User: Which surface of urease subunit gamma does this antibody Fv cover?

Target: MQLTPREVEKLMVYTLADVALKRKQRGVKLNYPEAVSIITVTAMEGARDGKTVEEVMNEARSVLTRDDVMDGVVELIPNVQVEAIFTDGSRLVTVHDPIQ

Starting design: VH: EVQLVQSGAEVKKPGSSVKVSCKASGGTFRDYDISWVRQAPGQGLEWMGGITLDSGKTNYAQKFQGRVTITADESTSTAYMELSSLRSEDTAVYYCARKNRKKRRYGNGFDSWGQGTLVTVSS VL: NFMLTQPHSVSESPGKTVTISCTRSSGRIVFHVYYWYQQRPGSAPTTVIYRNINRASGVPDRFSGSIDSSSNSASLTISGLKTEDEADYYCQSFDNLLKQTVFGGGTKLTVL

Computed backbone of the complex, before any changes:
Amino acid sequence: MQLTPREVEKLMVYTLADVALKRKQRGVKLNYPEAVSIITVTAMEGARDGKTVEEVMNEARSVLTRDDVMDGVVELIPNVQVEAIFTDGSRLVTVHDPIQ
Amino acid sequence: EVQLVQSGAEVKKPGSSVKVSCKASGGTFRDYDISWVRQAPGQGLEWMGGITLDSGKTNYAQKFQGRVTITADESTSTAYMELSSLRSEDTAVYYCARKNRKKRRYGNGFDSWGQGTLVTVSS
Amino acid sequence: NFMLTQPHSVSESPGKTVTISCTRSSGRIVFHVYYWYQQRPGSAPTTVIYRNINRASGVPDRFSGSIDSSSNSASLTISGLKTEDEADYYCQSFDNLLKQTVFGGGTKLTVL
């Protein structure tokens, strides 16, 4: 099977998010790419589930707390921009302050 | 080993207030969050609110906003929950429960529970 | 915000396996963390499972936790069921936005 570069990038994000979720479950504090991957995948899956942009943004802000990440990571993520596939087309979603 | 020891049972009249204490022994007091959870007879667990002992910040469930006050005294390692304007439906066992914010073993789960304090509201 | 829904009661015979479900009303189960508490009559709750799958100290390995995306639920499974397992069981999660604890309604386990 031949994948486009964009499809390969999405698979990498999903794979990293899966690893990150297992680390979070063990109680390991997440680094920057791990945190971003969880936020990104949450938004992408919400859109594929048929949720609105507003619902997707709210859900993506609900999955990590400051205690879930290494010191300094929250300050590195003022927002996360996600290209997500909604029922009516692709949109760029900006998740502001995803970790409180 | 940490233990949470609560004050004894109380009988109150409607319209009055009750203040339940929860003394923590062991560990460093400021490392914890204390929540208050009640259980009416035959009913489930109901989260009332909590306090972050490091900052003193409180958070209350909407149902209890305006009637519950949670405080703490670091010098005695004691948390308090005061519930005002008591009604008969406030008759319940009141538990304190602890989260350890510094040692992340349980995360947002409780690692310790007090023995419970029965509060009976009757005429 | 969200709710956690548990069956009111479950029953099973000694030696068998029981599973208690905890269904999340909004948000995907996999992105959140779940806890399980046992409460015997007249006693305070005690922690059985923390962070989805981890047994608290002293909890027998016949107790296990899991999550399932297809049913959007967390589960507590008790194998080799014993009469002393008869208790109320509560699931719990946390609302990261409101900073609030959310309990399920509780499940009475009867061992017949």

Reply: It covers a mostly helical face, where a hydrophobic patch of target L21, V41, T42 and V63 lies among polar residues such as Q25, E45 and S62. The light chain makes most of the contacts. Every structure and binding effect here is computed rather than measured. Numbering runs sequentially along each chain.

User: What happens with light-chain H32→T/I53→S?

Reply: H32 in CDR-L1 rests on target S62 and V63, and I53 in CDR-L2 on target Q25. The pair is expected to hurt badly. The mutant cannot be placed reliably on the target, perhaps because both smaller side chains give up packing.

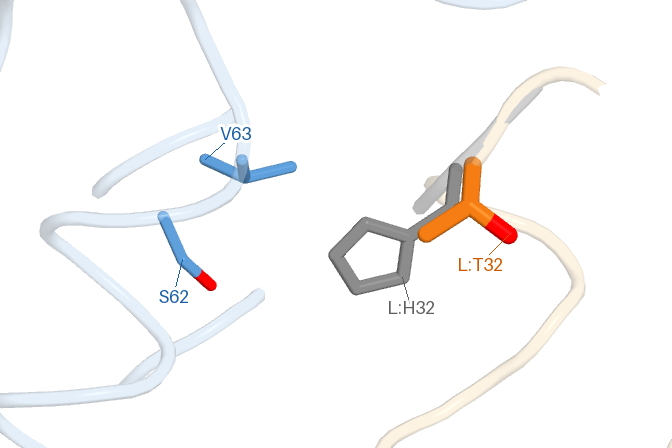
Light-chain H32→T beside target S62 and V63, with the old side chain gray, the new one orange and target residues blue. The close-ups each come from a single predicted structure, whose polar contacts are dashed; the text goes by what most predictions agree on, which may be fewer bonds.

User: And heavy-chain R104→D/light-chain V33→T?

Reply: R104 in CDR-H3 contacts target D67 and lies against the similarly charged target K29, while V33 in CDR-L1 grazes target K24. This is expected to help, and it becomes the working design. D104 has no lasting contact, and T33 hydrogen-bonds to target K24. Relief of charge repulsion, the new bond or both could be responsible.

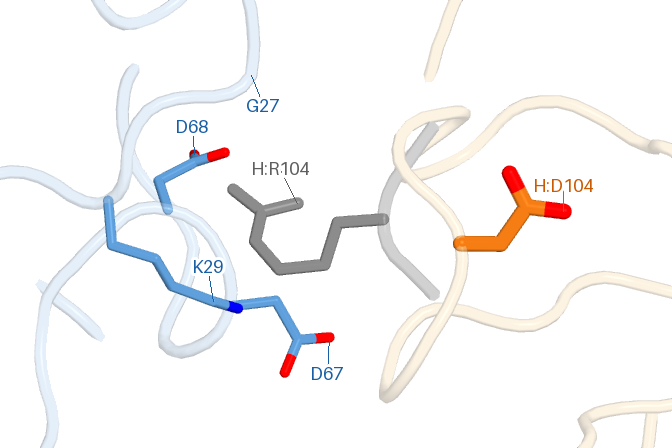
Heavy-chain R104→D with target G27, K29, D67 and D68.

User: What about light-chain I53→N alone?

Reply: Replacing the isoleucine that leans on target Q25 is expected to hurt. Asparagine hydrogen-bonds to that glutamine but loses the packing, which suggests the bond is a poor trade for nonpolar contact.

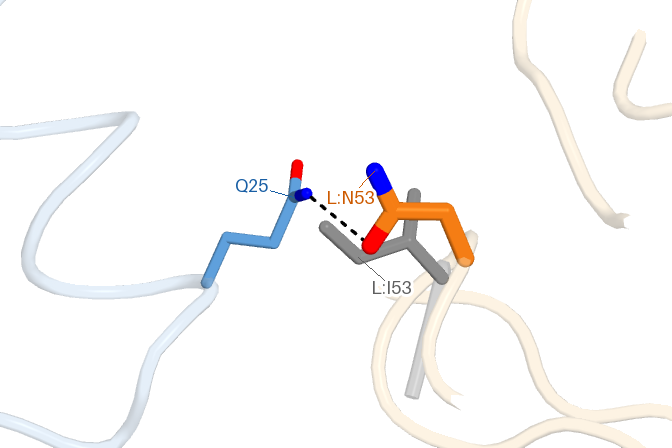
Light-chain I53→N beside target Q25.

User: How does light-chain V30→R/T33→S/Q100→A fare?

Reply: V30 in CDR-L1 brushes target L21, T33 bonds to target K24, and light-chain Q100 in CDR-L3 has no regular partner. The substitutions are expected to help, and all are carried forward. R30 forms a salt bridge with target D18, S33 keeps the bond to the lysine, and A100 stays unengaged. Light-chain R51 gains a bond to the backbone of target Q25, and light-chain N96 moves its backbone partner from target S62 to L64. The charge pair is a plausible contributor, though this mutant does not isolate it.

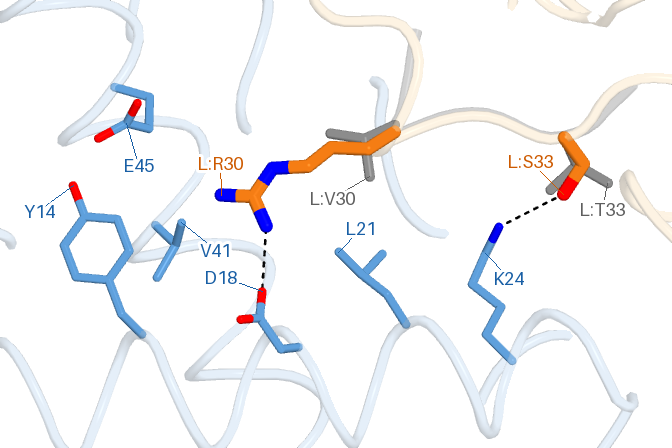
Light-chain V30→R/T33→S near target D18, L21 and K24.

User: What of light-chain F31→L/N52→Y/N54→M?

Reply: F31 in CDR-L1 covers the hydrophobic patch. In CDR-L2, N52 bonds to target Q25 and N54 to its backbone. Together the changes are expected to hurt severely. L31 gains a backbone bond to target K24 but no longer reaches target V41, Y52 retains its contacts, and M54 loses its bond. Light-chain S33, R51 and I53 also lose contacts, so the damage may be spread across both loops.

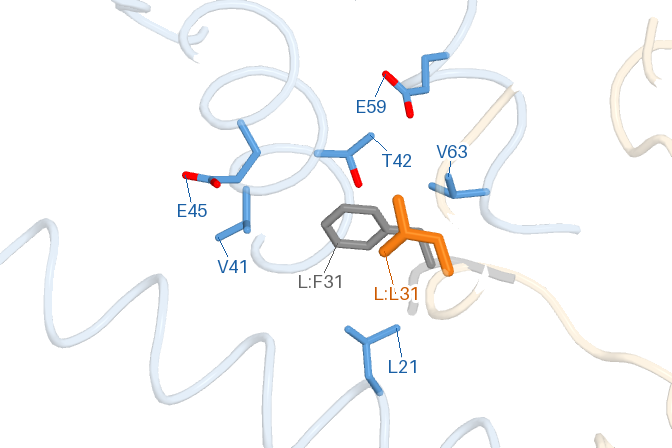
Light-chain F31→L with target L21, V41, T42 and V63.

User: And light-chain H32→Q?

Reply: The histidine lies against target S62 and V63, and exchanging it is expected to hurt greatly. Glutamine only skims them. Although some contacts appear nearby, light-chain F31 leaves target T42, light-chain I53 leaves target Q25, and heavy-chain R101 loses its salt bridge. A flat ring may seat the interface in a way a flexible amide cannot.

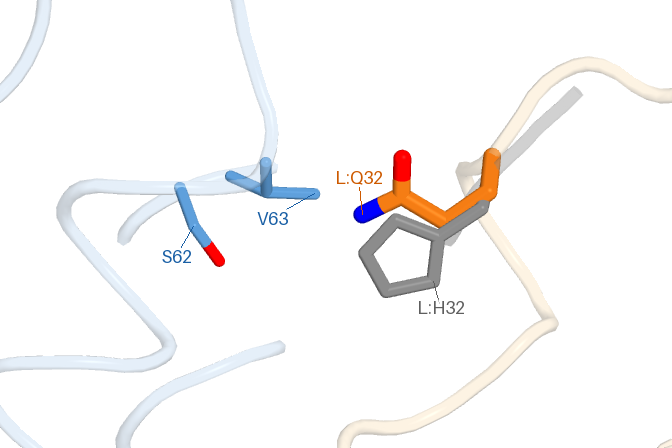
Light-chain H32→Q beside target S62 and V63.

User: What does heavy-chain R101→T do?

Reply: R101 in CDR-H3 makes a salt bridge with target D67. The substitution is expected to make little difference, so the working design keeps arginine. Threonine hydrogen-bonds to the same aspartate and packs against it, apparently compensating for the lost charge pair.

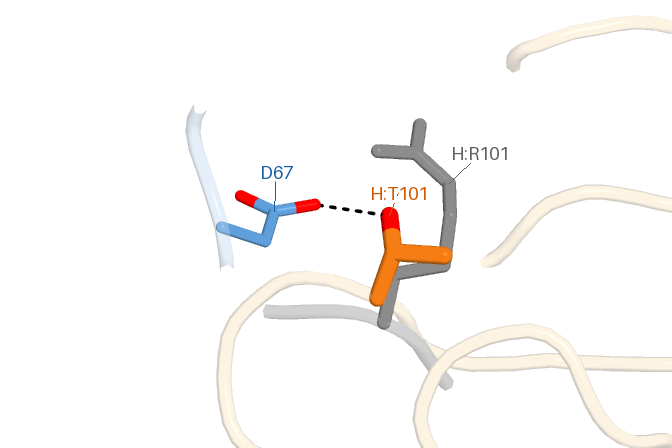
Heavy-chain R101→T beside target D67.

User: How about light-chain R30→I/I53→E/L97→I?

Reply: R30 pairs with target D18, I53 touches target Q25, and L97 in CDR-L3 lies across target N58, R61 and S62. This combination is expected to hurt a great deal. I30 merely brushes target L21, and I97 loses target N58, while E53 both packs against target Q25 and bonds to it. The missing salt bridge and reduced packing may share the blame.

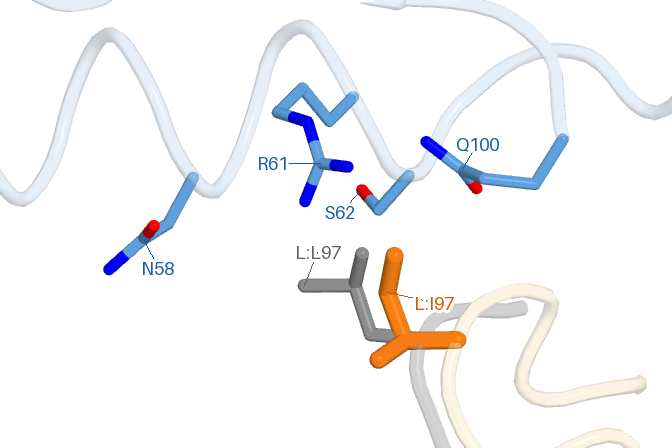
Light-chain L97→I with target N58, R61, S62 and Q100.

User: And light-chain F31→D?

Reply: The phenylalanine spans target L21, V41, T42 and V63. Aspartate is expected to hurt badly, and no dependable bound arrangement emerges. A short, charged group probably covers this greasy surface poorly and is costly to strip of water.

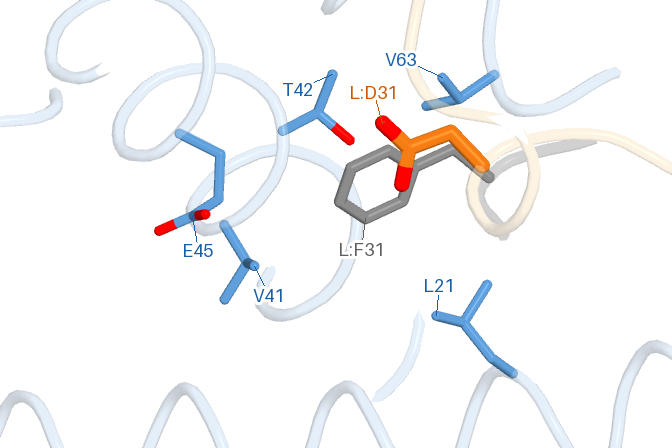
Light-chain F31→D, laid onto the earlier design's pose, with target L21, V41, T42 and V63.

User: What follows from light-chain S33→V?

Reply: Serine hydrogen-bonds to target K24, and returning to valine is expected to hurt. Valine hardly reaches the lysine, and light-chain N96 loses its bond to target L64. Since threonine also makes the lysine bond and resembles valine in shape, the hydroxyl seems to be what counts.

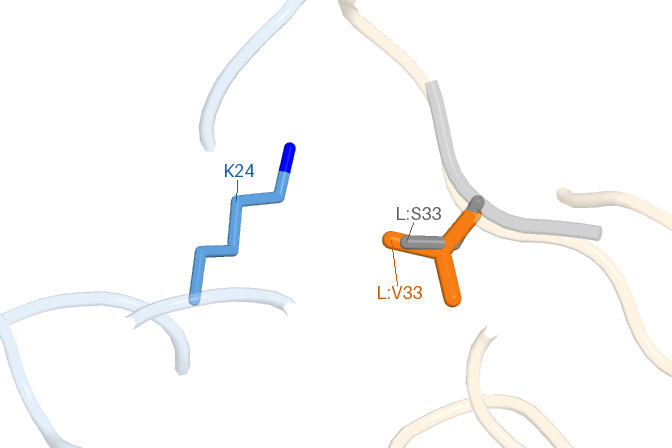
Light-chain S33→V beside target K24.

User: What about light-chain R30→Y?

Reply: Giving up the arginine paired with target D18 is expected to hurt. Tyrosine hydrogen-bonds to that aspartate and rests on target L21, but these neutral contacts appear to be worth less than the charge pair.

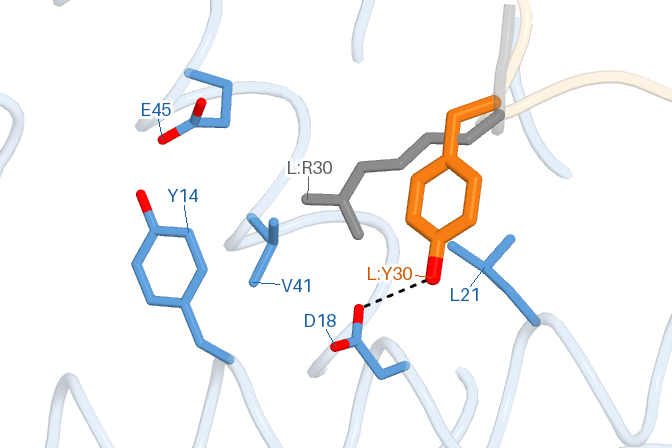
Light-chain R30→Y near target Y14, D18 and L21.

User: And heavy-chain K102→E/light-chain H32→Y/light-chain N52→Y?

Reply: K102 in CDR-H3 has no persistent contact, H32 sits on target S62 and V63, and N52 bonds to target Q25. The set is expected to hurt severely. E102 remains unengaged, both tyrosines preserve the old contacts, and Y32 adds a bond to target S62. However, light-chain F31 slips off target V41, and light-chain S33 and R51 lose hydrogen bonds. The larger rings may displace their neighbours.

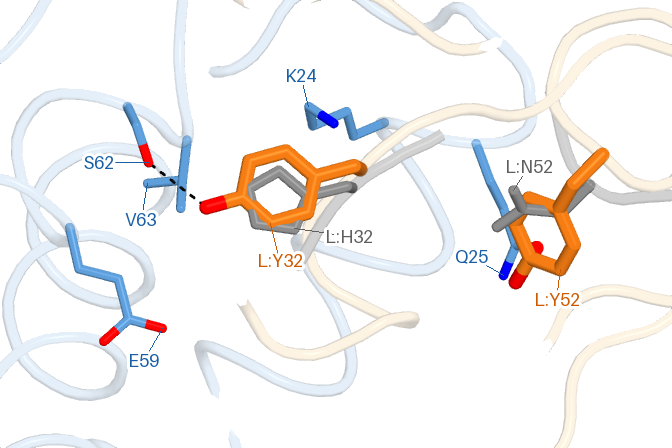
Light-chain H32→Y/N52→Y with target K24, Q25, S62 and V63.

User: How does light-chain N52→S/N96→F/K99→N compare?

Reply: N52 holds target Q25. In CDR-L3, N96 touches target S62 and T65 and bonds to the backbone of target L64, while K99 grazes target Q100. These changes are expected to hurt greatly. S52 scarcely reaches its partner, F96 packs without the backbone bond, and N99 makes no lasting contact. Light-chain F31 also loses target V63. Removing the asparagines' hydrogen bonds is a likely cost.

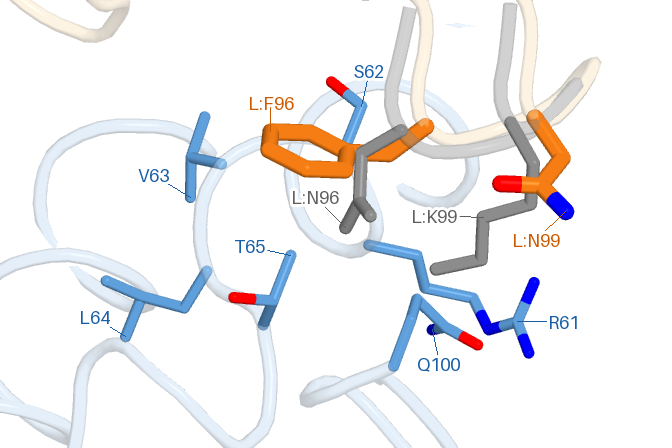
Light-chain N96→F/K99→N with target S62, L64, T65 and Q100.

User: What of heavy-chain D104→V/light-chain R30→I/light-chain H32→Y?

Reply: D104 has no regular partner, R30 pairs with target D18, and H32 rests on target S62 and V63. Overall this is expected neither to help nor to hurt, and the working design stands. I30 loses the salt bridge, V104 settles against target G27, and Y32 keeps its packing while bonding to target S62. The gains may offset the loss, so tyrosine here seems tolerable in some settings.

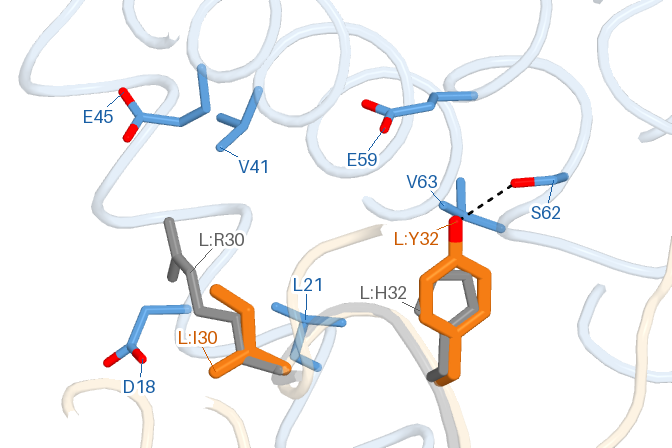
Light-chain R30→I/H32→Y with target D18, L21, S62 and V63.

User: And light-chain F31→L/R51→E/I53→L?

Reply: F31 covers the hydrophobic patch, while R51 and I53 in CDR-L2 press on target Q25, the arginine also bonding to its backbone. The trio is expected to hurt badly. No trustworthy placement results, so contacts cannot show why, though disturbing both regions at once may be too much.

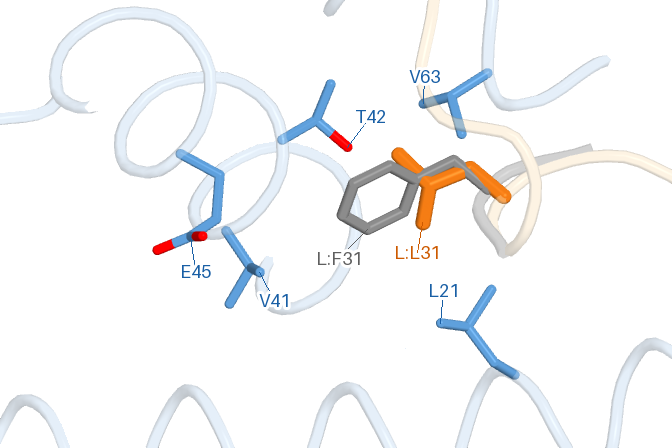
Light-chain F31→L near target L21, V41, T42 and V63.

User: What happens with light-chain R30→E/H32→Y/I53→D?

Reply: R30 meets target D18, H32 target S62 and V63, and I53 target Q25. Changing them this way is expected to hurt severely. E30 only brushes target L21, and Y32 adds its bond to target S62. D53 bonds to target Q25 without packing, and light-chain N52 loses its own bond there. An acid near target D18 and a looser grip on the glutamine could both contribute.

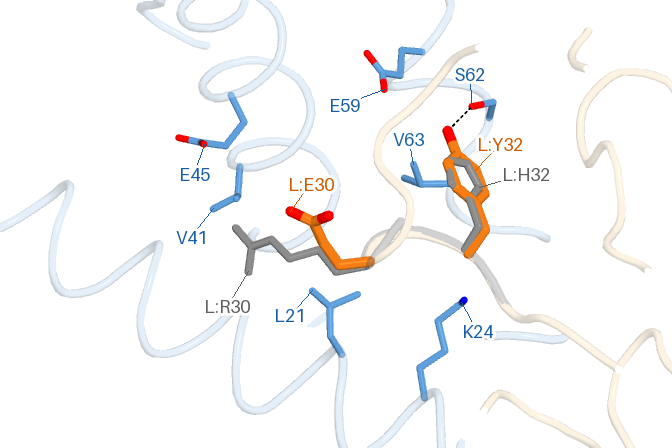
Light-chain R30→E/H32→Y with target L21, E45, S62 and V63.

User: How about heavy-chain R101→K/light-chain R51→Y/light-chain N52→H?

Reply: R101 pairs with target D67, and R51 and N52 each pack and hydrogen-bond at target Q25. These substitutions are expected to hurt a great deal. K101 preserves the salt bridge, but Y51 makes only glancing contact, and H52 keeps the bond without the packing. That points tentatively to CDR-L2.

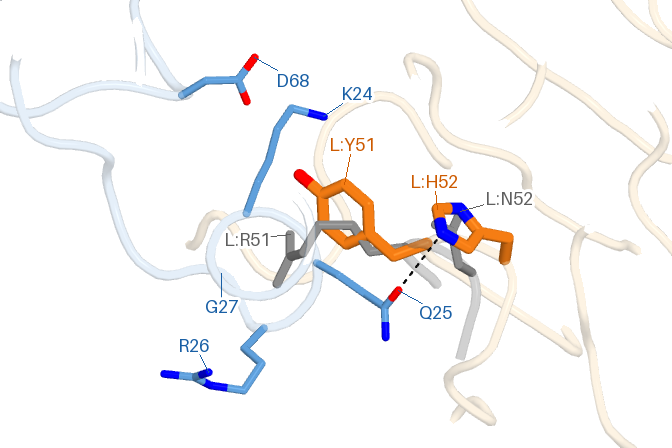
Light-chain R51→Y/N52→H with target K24, Q25 and D68.

User: And light-chain F94→R?

Reply: F94 in CDR-L3 has no sustained contact with the target. Arginine is expected to help and joins the working design. It only grazes target T65, while light-chain L97 gains packing on target Q100 and light-chain N96 switches its backbone partner from target L64 to S62. The loop may settle differently, but the arginine's own contacts do not explain the gain.

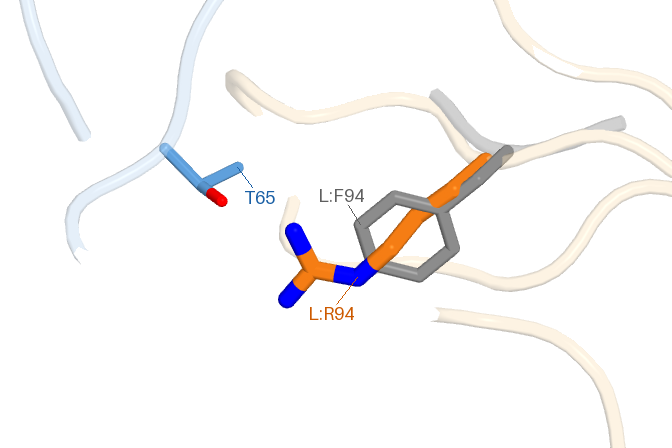
Light-chain F94→R beside target T65.

User: Which design comes out best overall?

Reply: The one carrying heavy-chain R104→D and light-chain V30→R/V33→S/F94→R/Q100→A. It is predicted to bind far better than the start, and its interface is modelled with confidence.

Final design: VH: EVQLVQSGAEVKKPGSSVKVSCKASGGTFRDYDISWVRQAPGQGLEWMGGITLDSGKTNYAQKFQGRVTITADESTSTAYMELSSLRSEDTAVYYCARKNRKKDRYGNGFDSWGQGTLVTVSS VL: NFMLTQPHSVSESPGKTVTISCTRSSGRIRFHSYYWYQQRPGSAPTTVIYRNINRASGVPDRFSGSIDSSSNSASLTISGLKTEDEADYYCQSRDNLLKATVFGGGTKLTVL

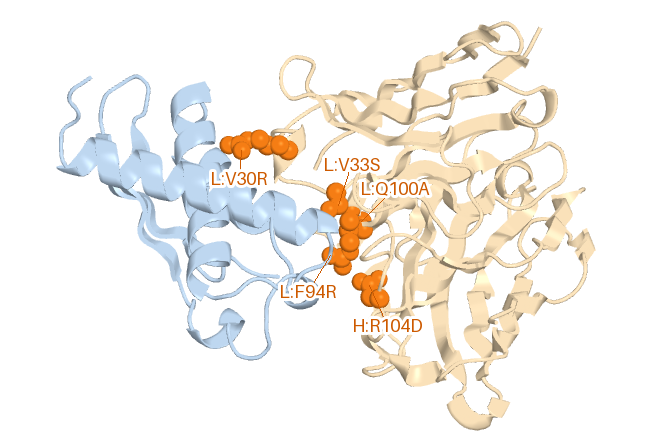
The whole final complex, with the target pale blue, the binder pale orange and side chains that differ from the start as orange spheres.

User: So what does this target want from a binder?

Reply: The predictions favor an interface carried by the light chain, with the large hydrophobic ring of F31 on the target's nonpolar patch and a ring such as H32 over target S62 and V63. They also favor a small hydroxyl side chain at light-chain 33 for target K24. Arginine is preferred at light-chain 94 and 30, although the latter's salt bridge to target D18 is not among the final model's main contacts.

Around target Q25, the favored arrangement combines packing from light-chain I53 with hydrogen bonds from light-chain R51, N52 and N54. Light-chain N96 and L97 hold the region around target S62. Of these, only I53 is varied alone, so the others' individual needs are less certain. Light-chain R28 pairs with target E45 and D49 but is never varied.

The predictions argue against aspartate at light-chain 31, glutamine at 32, valine at 33 and asparagine at 53. On this surface, a new hydrogen bond is not expected to make up reliably for lost packing.